# Designing a minibinder against an archaeal nascent polypeptide-associated complex protein

The target is the nascent polypeptide-associated complex protein from Candidatus Woesearchaeota. Its binding site spans a methionine-rich helix near the N-terminus, strands bearing both polar and nonpolar side chains, and the adjoining loops.

Target sequence: MIPGMNKRQMEQAMRRLGIKQEELDAEQVVIRTADYDLVIDSPHVAKVNAMGQESYQITGDAVRVEREQPAVTIDADDIATVAAQAGVSEEEARAALEEAKGDLAAAILALQG

The binder has 63 residues and meets this site with an N-terminal loop and two helices.

Starting sequence: SNPSFSSLSRAEIERKLAEALDIKAYLEEMMKKYPGDKEAMRELKRFYNNVALFIRLARKALA

Here is the predicted structure of the unmutated complex.
Amino acid sequence: MIPGMNKRQMEQAMRRLGIKQEELDAEQVVIRTADYDLVIDSPHVAKVNAMGQESYQITGDAVRVEREQPAVTIDADDIATVAAQAGVSEEEARAALEEAKGDLAAAILALQG
Amino acid sequence: SNPSFSSLSRAEIERKLAEALDIKAYLEEMMKKYPGDKEAMRELKRFYNNVALFIRLARKALA
Repeated sequence: MIPGMNKRQMEQAMRRLGIKQEELDAEQVVIRTADYDLVIDSPHVAKVNAMGQESYQITGDAVRVEREQPAVTIDADDIATVAAQAGVSEEEARAALEEAKGDLAAAILALQG
Repeated sequence: SNPSFSSLSRAEIERKLAEALDIKAYLEEMMKKYPGDKEAMRELKRFYNNVALFIRLARKALA
């Protein structure tokens, strides 16, 4: 333990360990996944390099933004799939798919409820 | 230009890890002493998080 260490001495100890931190003036952070984006406006972002390994520390409230999908169409194959797996008529399967906005798994789960 | 664990011997990594553990213990003591001072706590947590990251990476490098 290093008793009596002040802020400047602690910063020097961090540098001696090979730790560097840089504050970034970021306006926005977007984390893009296959299915959606996480958008963080007015984030606090610090770039941390620890012994040559870079990482980013992000603080802020993220809003999930769904990736734009092709126009949702409900075709006959989807209706047949839902009807077969849920054990319902194609009319019922179509209605469930419309409620689920084309999501087959959600439609099946809603019919099995 | 930044140093990396791959440029250090095992003994050097172990020495840095020991120093980092000492610093972590010091920061834990300081955070116990000043729990109501929000500004001091923010700075202590910043240092603590950086040292904790270093320790995790150093242990992975030694594994």

The structures and effects on binding described here all come from computation, not experiment. Each step mutates the parent, the best design so far, which is replaced only when a variant is predicted to do better.

## The binder's N-terminal loop and first helix

What follows from S4T/E29F, in the loop and first helix? Predicted binding is essentially unchanged. Thr4, like the serine before it, only grazes target Met51 and Gly52, and neither side chain at binder position 29 keeps a lasting contact.

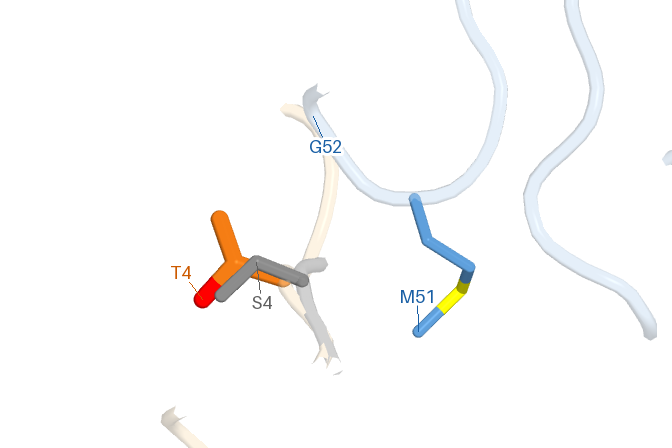
S4T beside target Met51 and Gly52, with the old side chain in gray, the new one in orange and target residues in blue. The close-ups each come from a single predicted structure, whose polar contacts are dashed; the text follows the consensus of the predictions, so the two can differ.

How does the first helix respond to K16V/A20I? The pair is expected to reduce affinity sharply. In the parent, Lys16 hydrogen-bonds to the backbone of target Arg16 and touches target Met51, while Ala20 rests against target Leu17. The variant cannot be placed reliably, so its contacts are unknown. Valine's side chain cannot make that bond, and isoleucine may crowd the interface, so either could be responsible.

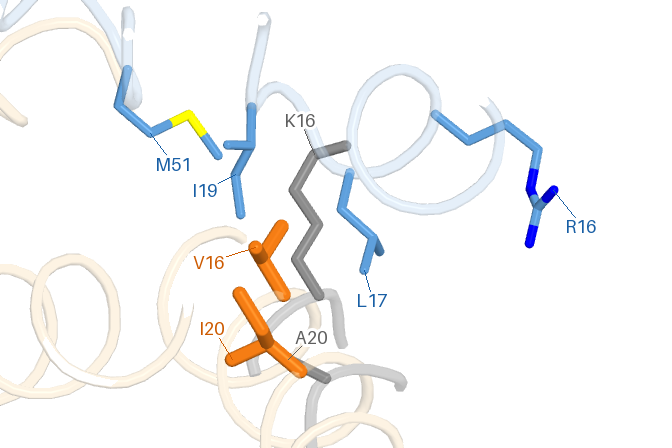
K16V/A20I with target Arg16, Leu17, Ile19 and Met51.

What if F5V/I23F removes a ring from the loop and adds one to the helix? Expected affinity stays about level. Binder Phe23 reaches beyond target Met10 to Ala13 and Met14, and Val5 still meets target Met51. However, binder Pro3 loses its packing and its backbone hydrogen bond to target Gly52, perhaps offsetting the gains.

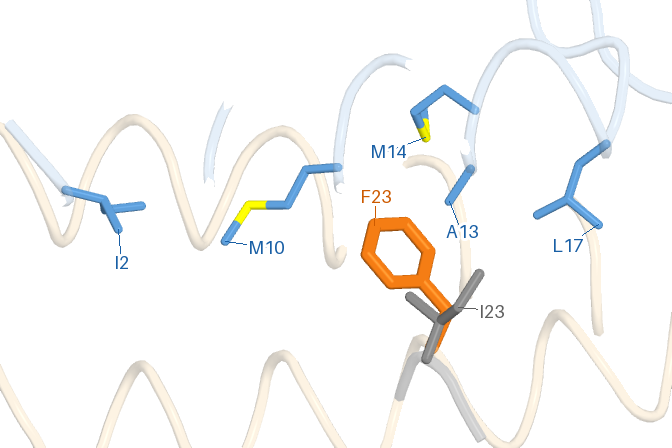
I23F among target Met10, Ala13, Met14 and Leu17.

## Around target Met51 and Leu17

Does F5M/L57Q, in the loop and second helix, make a difference? Little change in binding is predicted. Binder position 5 lets go of target Met51, but binder Gln57 and Ile13 now touch it and may compensate. Gln57 also keeps the leucine's contact with target Gln53.

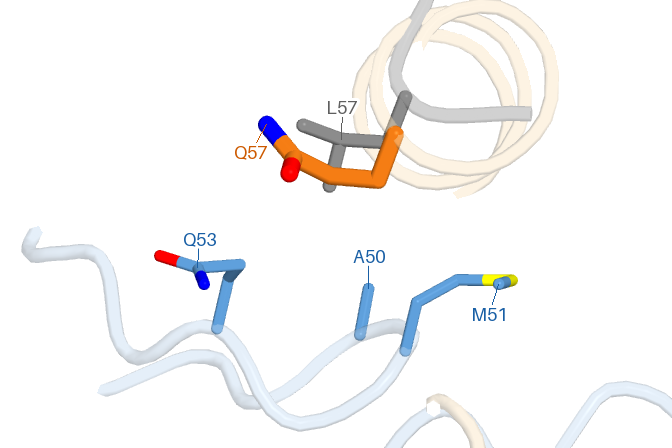
L57Q near target Ala50, Met51 and Gln53.

What about F5L/L53S, in the same two segments? This step is predicted to impair binding. Binder Leu5 stays against target Met51 and adds a backbone hydrogen bond, but Ser53 gives up the leucine's contact with target Val48. A small polar residue probably covers this nonpolar strand surface poorly, though the mutations are not tested apart.

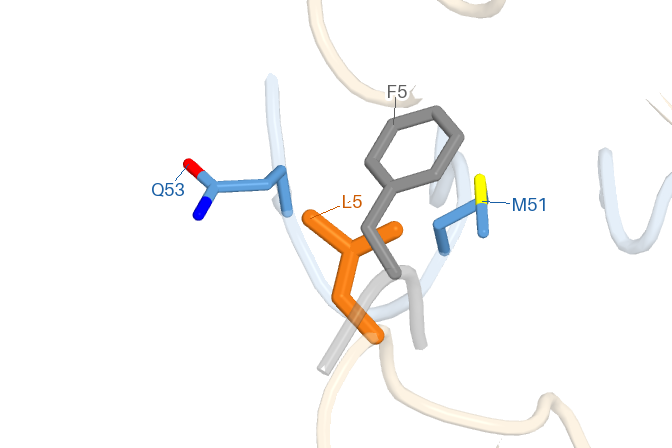
F5L next to target Met51 and Gln53.

What happens when E19D/A20G trims the first helix? Affinity is expected to hold steady. The salt bridge from binder Glu19 to target Arg16 disappears, and both new residues merely skim target Leu17. Binder Ile23 now leans on that leucine, which may make up the difference.

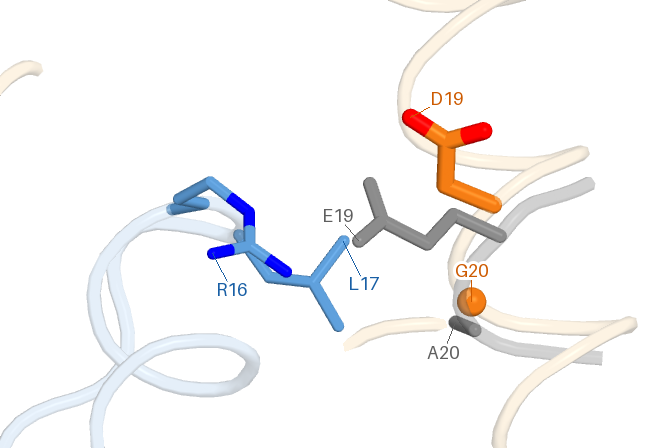
E19D/A20G facing target Arg16 and Leu17.

How does L53I/F54Y fare in the second helix? It is expected to reduce affinity. Binder Ile53 only brushes target Val48, where leucine sits closely. Binder Tyr54 retains the ring's contacts with target Leu17, Ile19 and Met51 and adds a hydrogen bond to the Leu17 backbone, while binder Lys16 and Ala20 lose packing. Looser packing, or the cost of burying a hydroxyl, may outweigh the new bond.

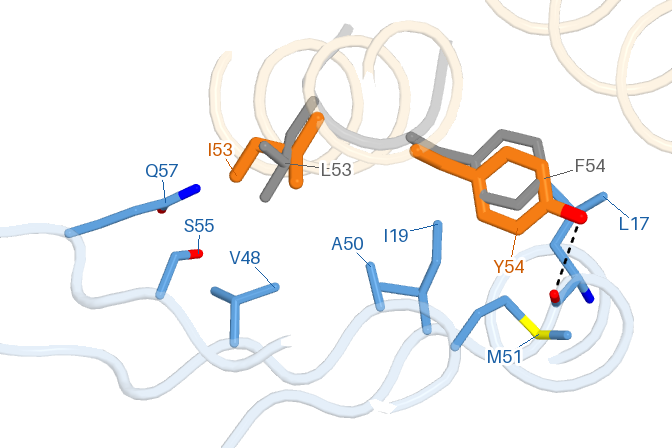
L53I/F54Y with target Leu17, Ile19, Val48 and Met51.

## The target's N-terminal segment

What do the larger side chains of Y26W/L27F do in the first helix? Together they are predicted to impair binding. Both still touch target Met10, and Trp26 extends to target Ile2, Gly4 and Met5. Yet binder Ile23 loses Met10, and binder Arg46 loses its salt bridge to target Glu11, suggesting that the bulk disturbs the fit elsewhere.

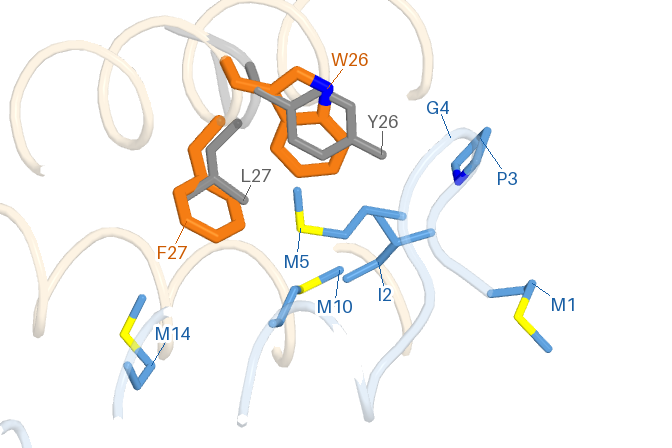
Y26W/L27F alongside target Ile2, Gly4, Met5 and Met10.

And if S6A/Y26F removes two hydroxyls? The predicted effect is negligible. Binder position 6 makes no stable contact either way, while Phe26 keeps target Met10 and adds Met5. The tyrosine hydroxyl appears dispensable, and the starting design is still the parent.

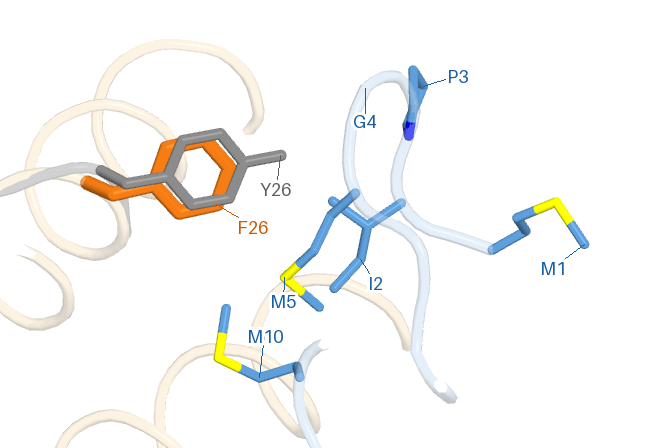
Y26F near target Met5 and Met10.

## The target's strands and the interface edges

What comes of R46Q/N50S in the second helix? This pair is expected to enhance affinity, and it enters the parent. Binder Arg46 forms a salt bridge with target Glu11 but also lies near the positive target Lys7; neutral Gln46 instead settles against target Ala46. Binder Ser50 gives up the asparagine's contact with target Ile19, keeps the hydrogen bond to target Gln21 and adds one to Gln57. Relief of repulsion and a better polar fit could both contribute.

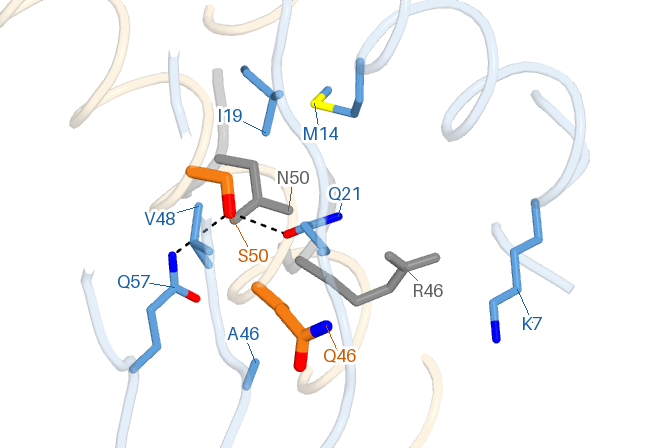
R46Q/N50S with target Lys7, Gln21, Ala46 and Gln57.

Does N2E/M30Q, in the loop and first helix, shift anything? Predicted affinity is about that of the new parent. Binder Glu2 turns a glancing contact with target Lys20 into a salt bridge, while position 30 stays marginal. A charge pair on a loop may be worth little because water competes for both partners.

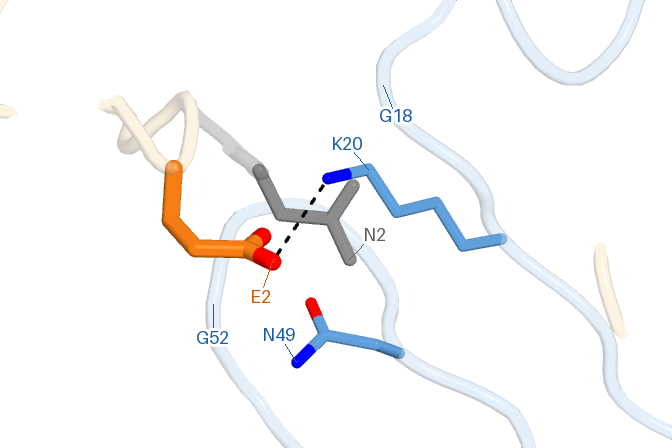
N2E beside target Lys20, Asn49 and Gly52.

What is the effect of M30V/L44H, one mutation in each helix? Binding is predicted to stay much the same. Neither new residue keeps hold of the target, and binder Leu44's contact with target Ile2 is lost. Binder Tyr26 picks up Ile2, possibly standing in for it.

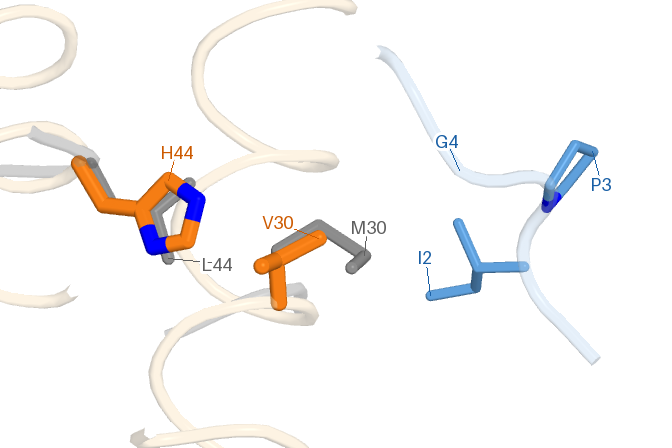
M30V/L44H near target Ile2, Pro3 and Gly4.

How does F5Y/L53F compare with the parent? It is predicted to improve binding, so both mutations carry forward. Binder Leu53 touches target Ala50 in this parent, whereas Phe53 spreads across target Ala50, Gln53 and Ser55. Binder Tyr5 loses the phenylalanine's contact with target Met51. Broader coverage by the Phe53 ring is a plausible cause, consistent with the serine and isoleucine results, but no step isolates it.

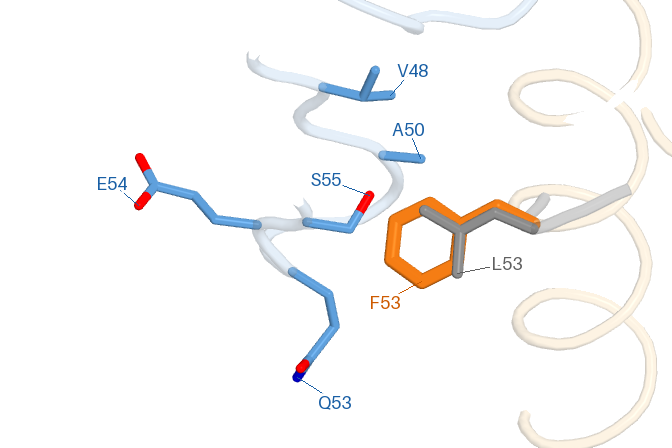
L53F with target Val48, Ala50, Gln53, Glu54 and Ser55.

## The target's helix and nearby loops

What does I13V/Y34R change? Expected affinity hardly moves. In the binder's first helix, Val13 reaches target Met51 just as isoleucine does, and loop position 34 has no persistent contact before or after.

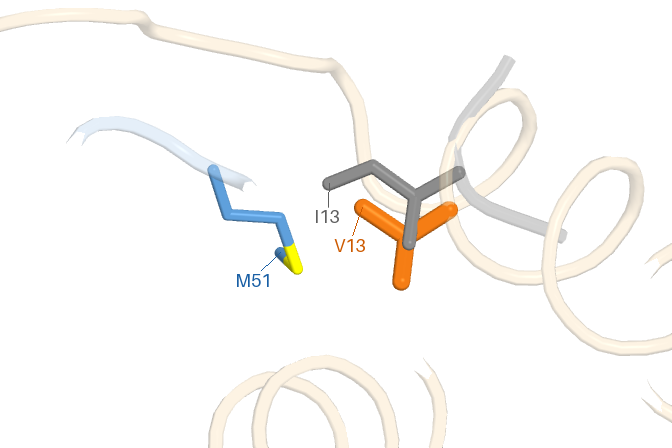
I13V next to target Met51.

What if the first helix takes E19W/Y26L? The step is neutral for predicted binding. Binder Trp19 trades the salt bridge for packing along target Ala13 and Arg16, still touching Leu17. Binder position 26 switches from target Met10 to Met5, and binder Ile23 also loses Met10. These exchanges seem to balance.

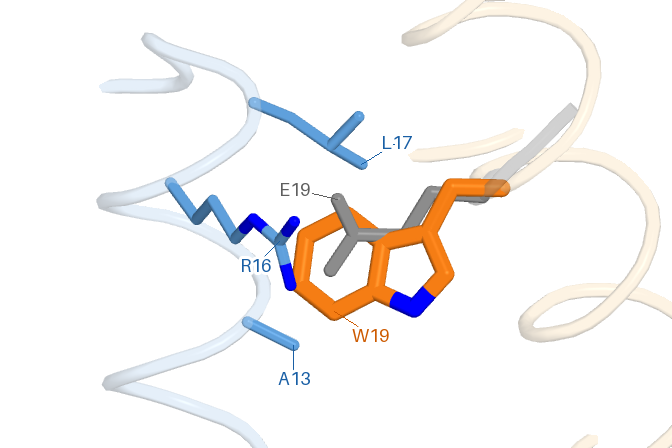
E19W facing target Ala13, Arg16 and Leu17.

What results when Y26I/F47N removes a ring from each helix? The mutations are expected to enhance affinity, and both are kept. Binder Phe47 lies against target Lys7, Met10, Glu11, Met14 and Gln21; Asn47 retains the methionines and hydrogen-bonds to Gln21. Binder position 26 moves from target Met10 to Met5. Elsewhere, binder Gln46 gains a backbone hydrogen bond with target Gln57, while Glu43 loses its salt bridge to target Lys7. A small amide may suit this partly polar patch better than a ring, although Ile26 could share the credit.

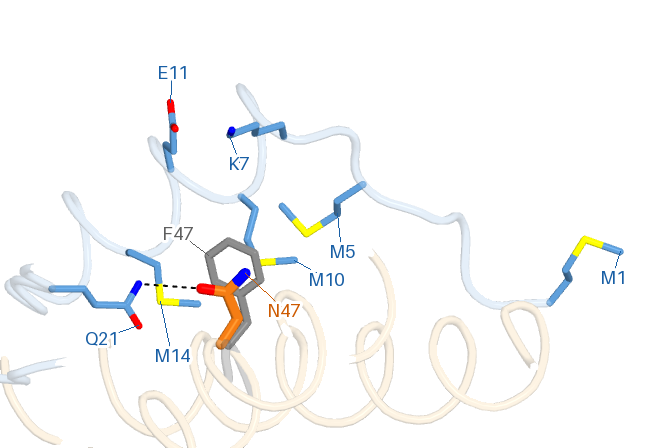
F47N among target Lys7, Met10, Glu11, Met14 and Gln21.

## The whole interface

The best design carries F5Y/Y26I/R46Q/F47N/N50S/L53F. Its interface is modelled with confidence, and it is predicted to bind far better than the starting design.

Final sequence: SNPSYSSLSRAEIERKLAEALDIKAILEEMMKKYPGDKEAMRELKQNYNSVAFFIRLARKALA

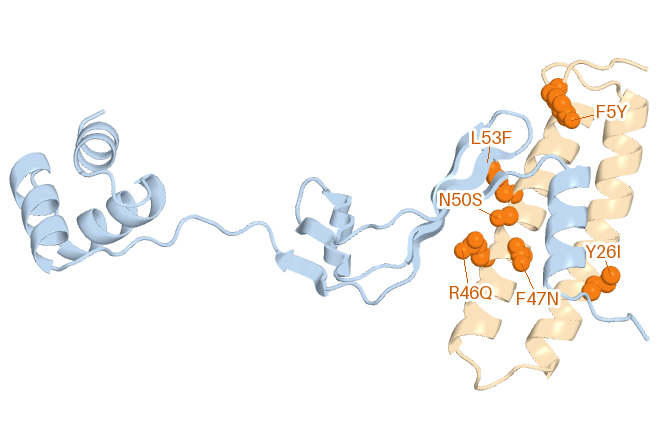
The final complex, with the target in pale blue, the binder in pale orange and side chains that differ from the start as orange spheres.

The predictions favor nonpolar cover for the target's helix and Met51 loop. Binder Ala20, Ile23, Leu27 and Val51 line target Met10, Ala13, Met14 and Leu17, while binder Phe54 spans target Leu17, Ile19 and Met51, with Ile13 and Leu57 also reaching that methionine. A broad ring is favored at binder position 53. Facing target Gln21, Glu23 and Gln57, the preference is for neutral hydrogen-bonding side chains at binder positions 46, 47 and 50.

Since the mutations come in pairs, the cautions do too. The predictions disfavor replacing binder Lys16 while enlarging Ala20, enlarging positions 26 and 27 together, and the pairs that put serine or isoleucine at 53, the latter with tyrosine at 54. Changes tried at binder positions 2, 4, 6 and 34 appear to matter little, and extra contacts alone do not ensure higher predicted affinity.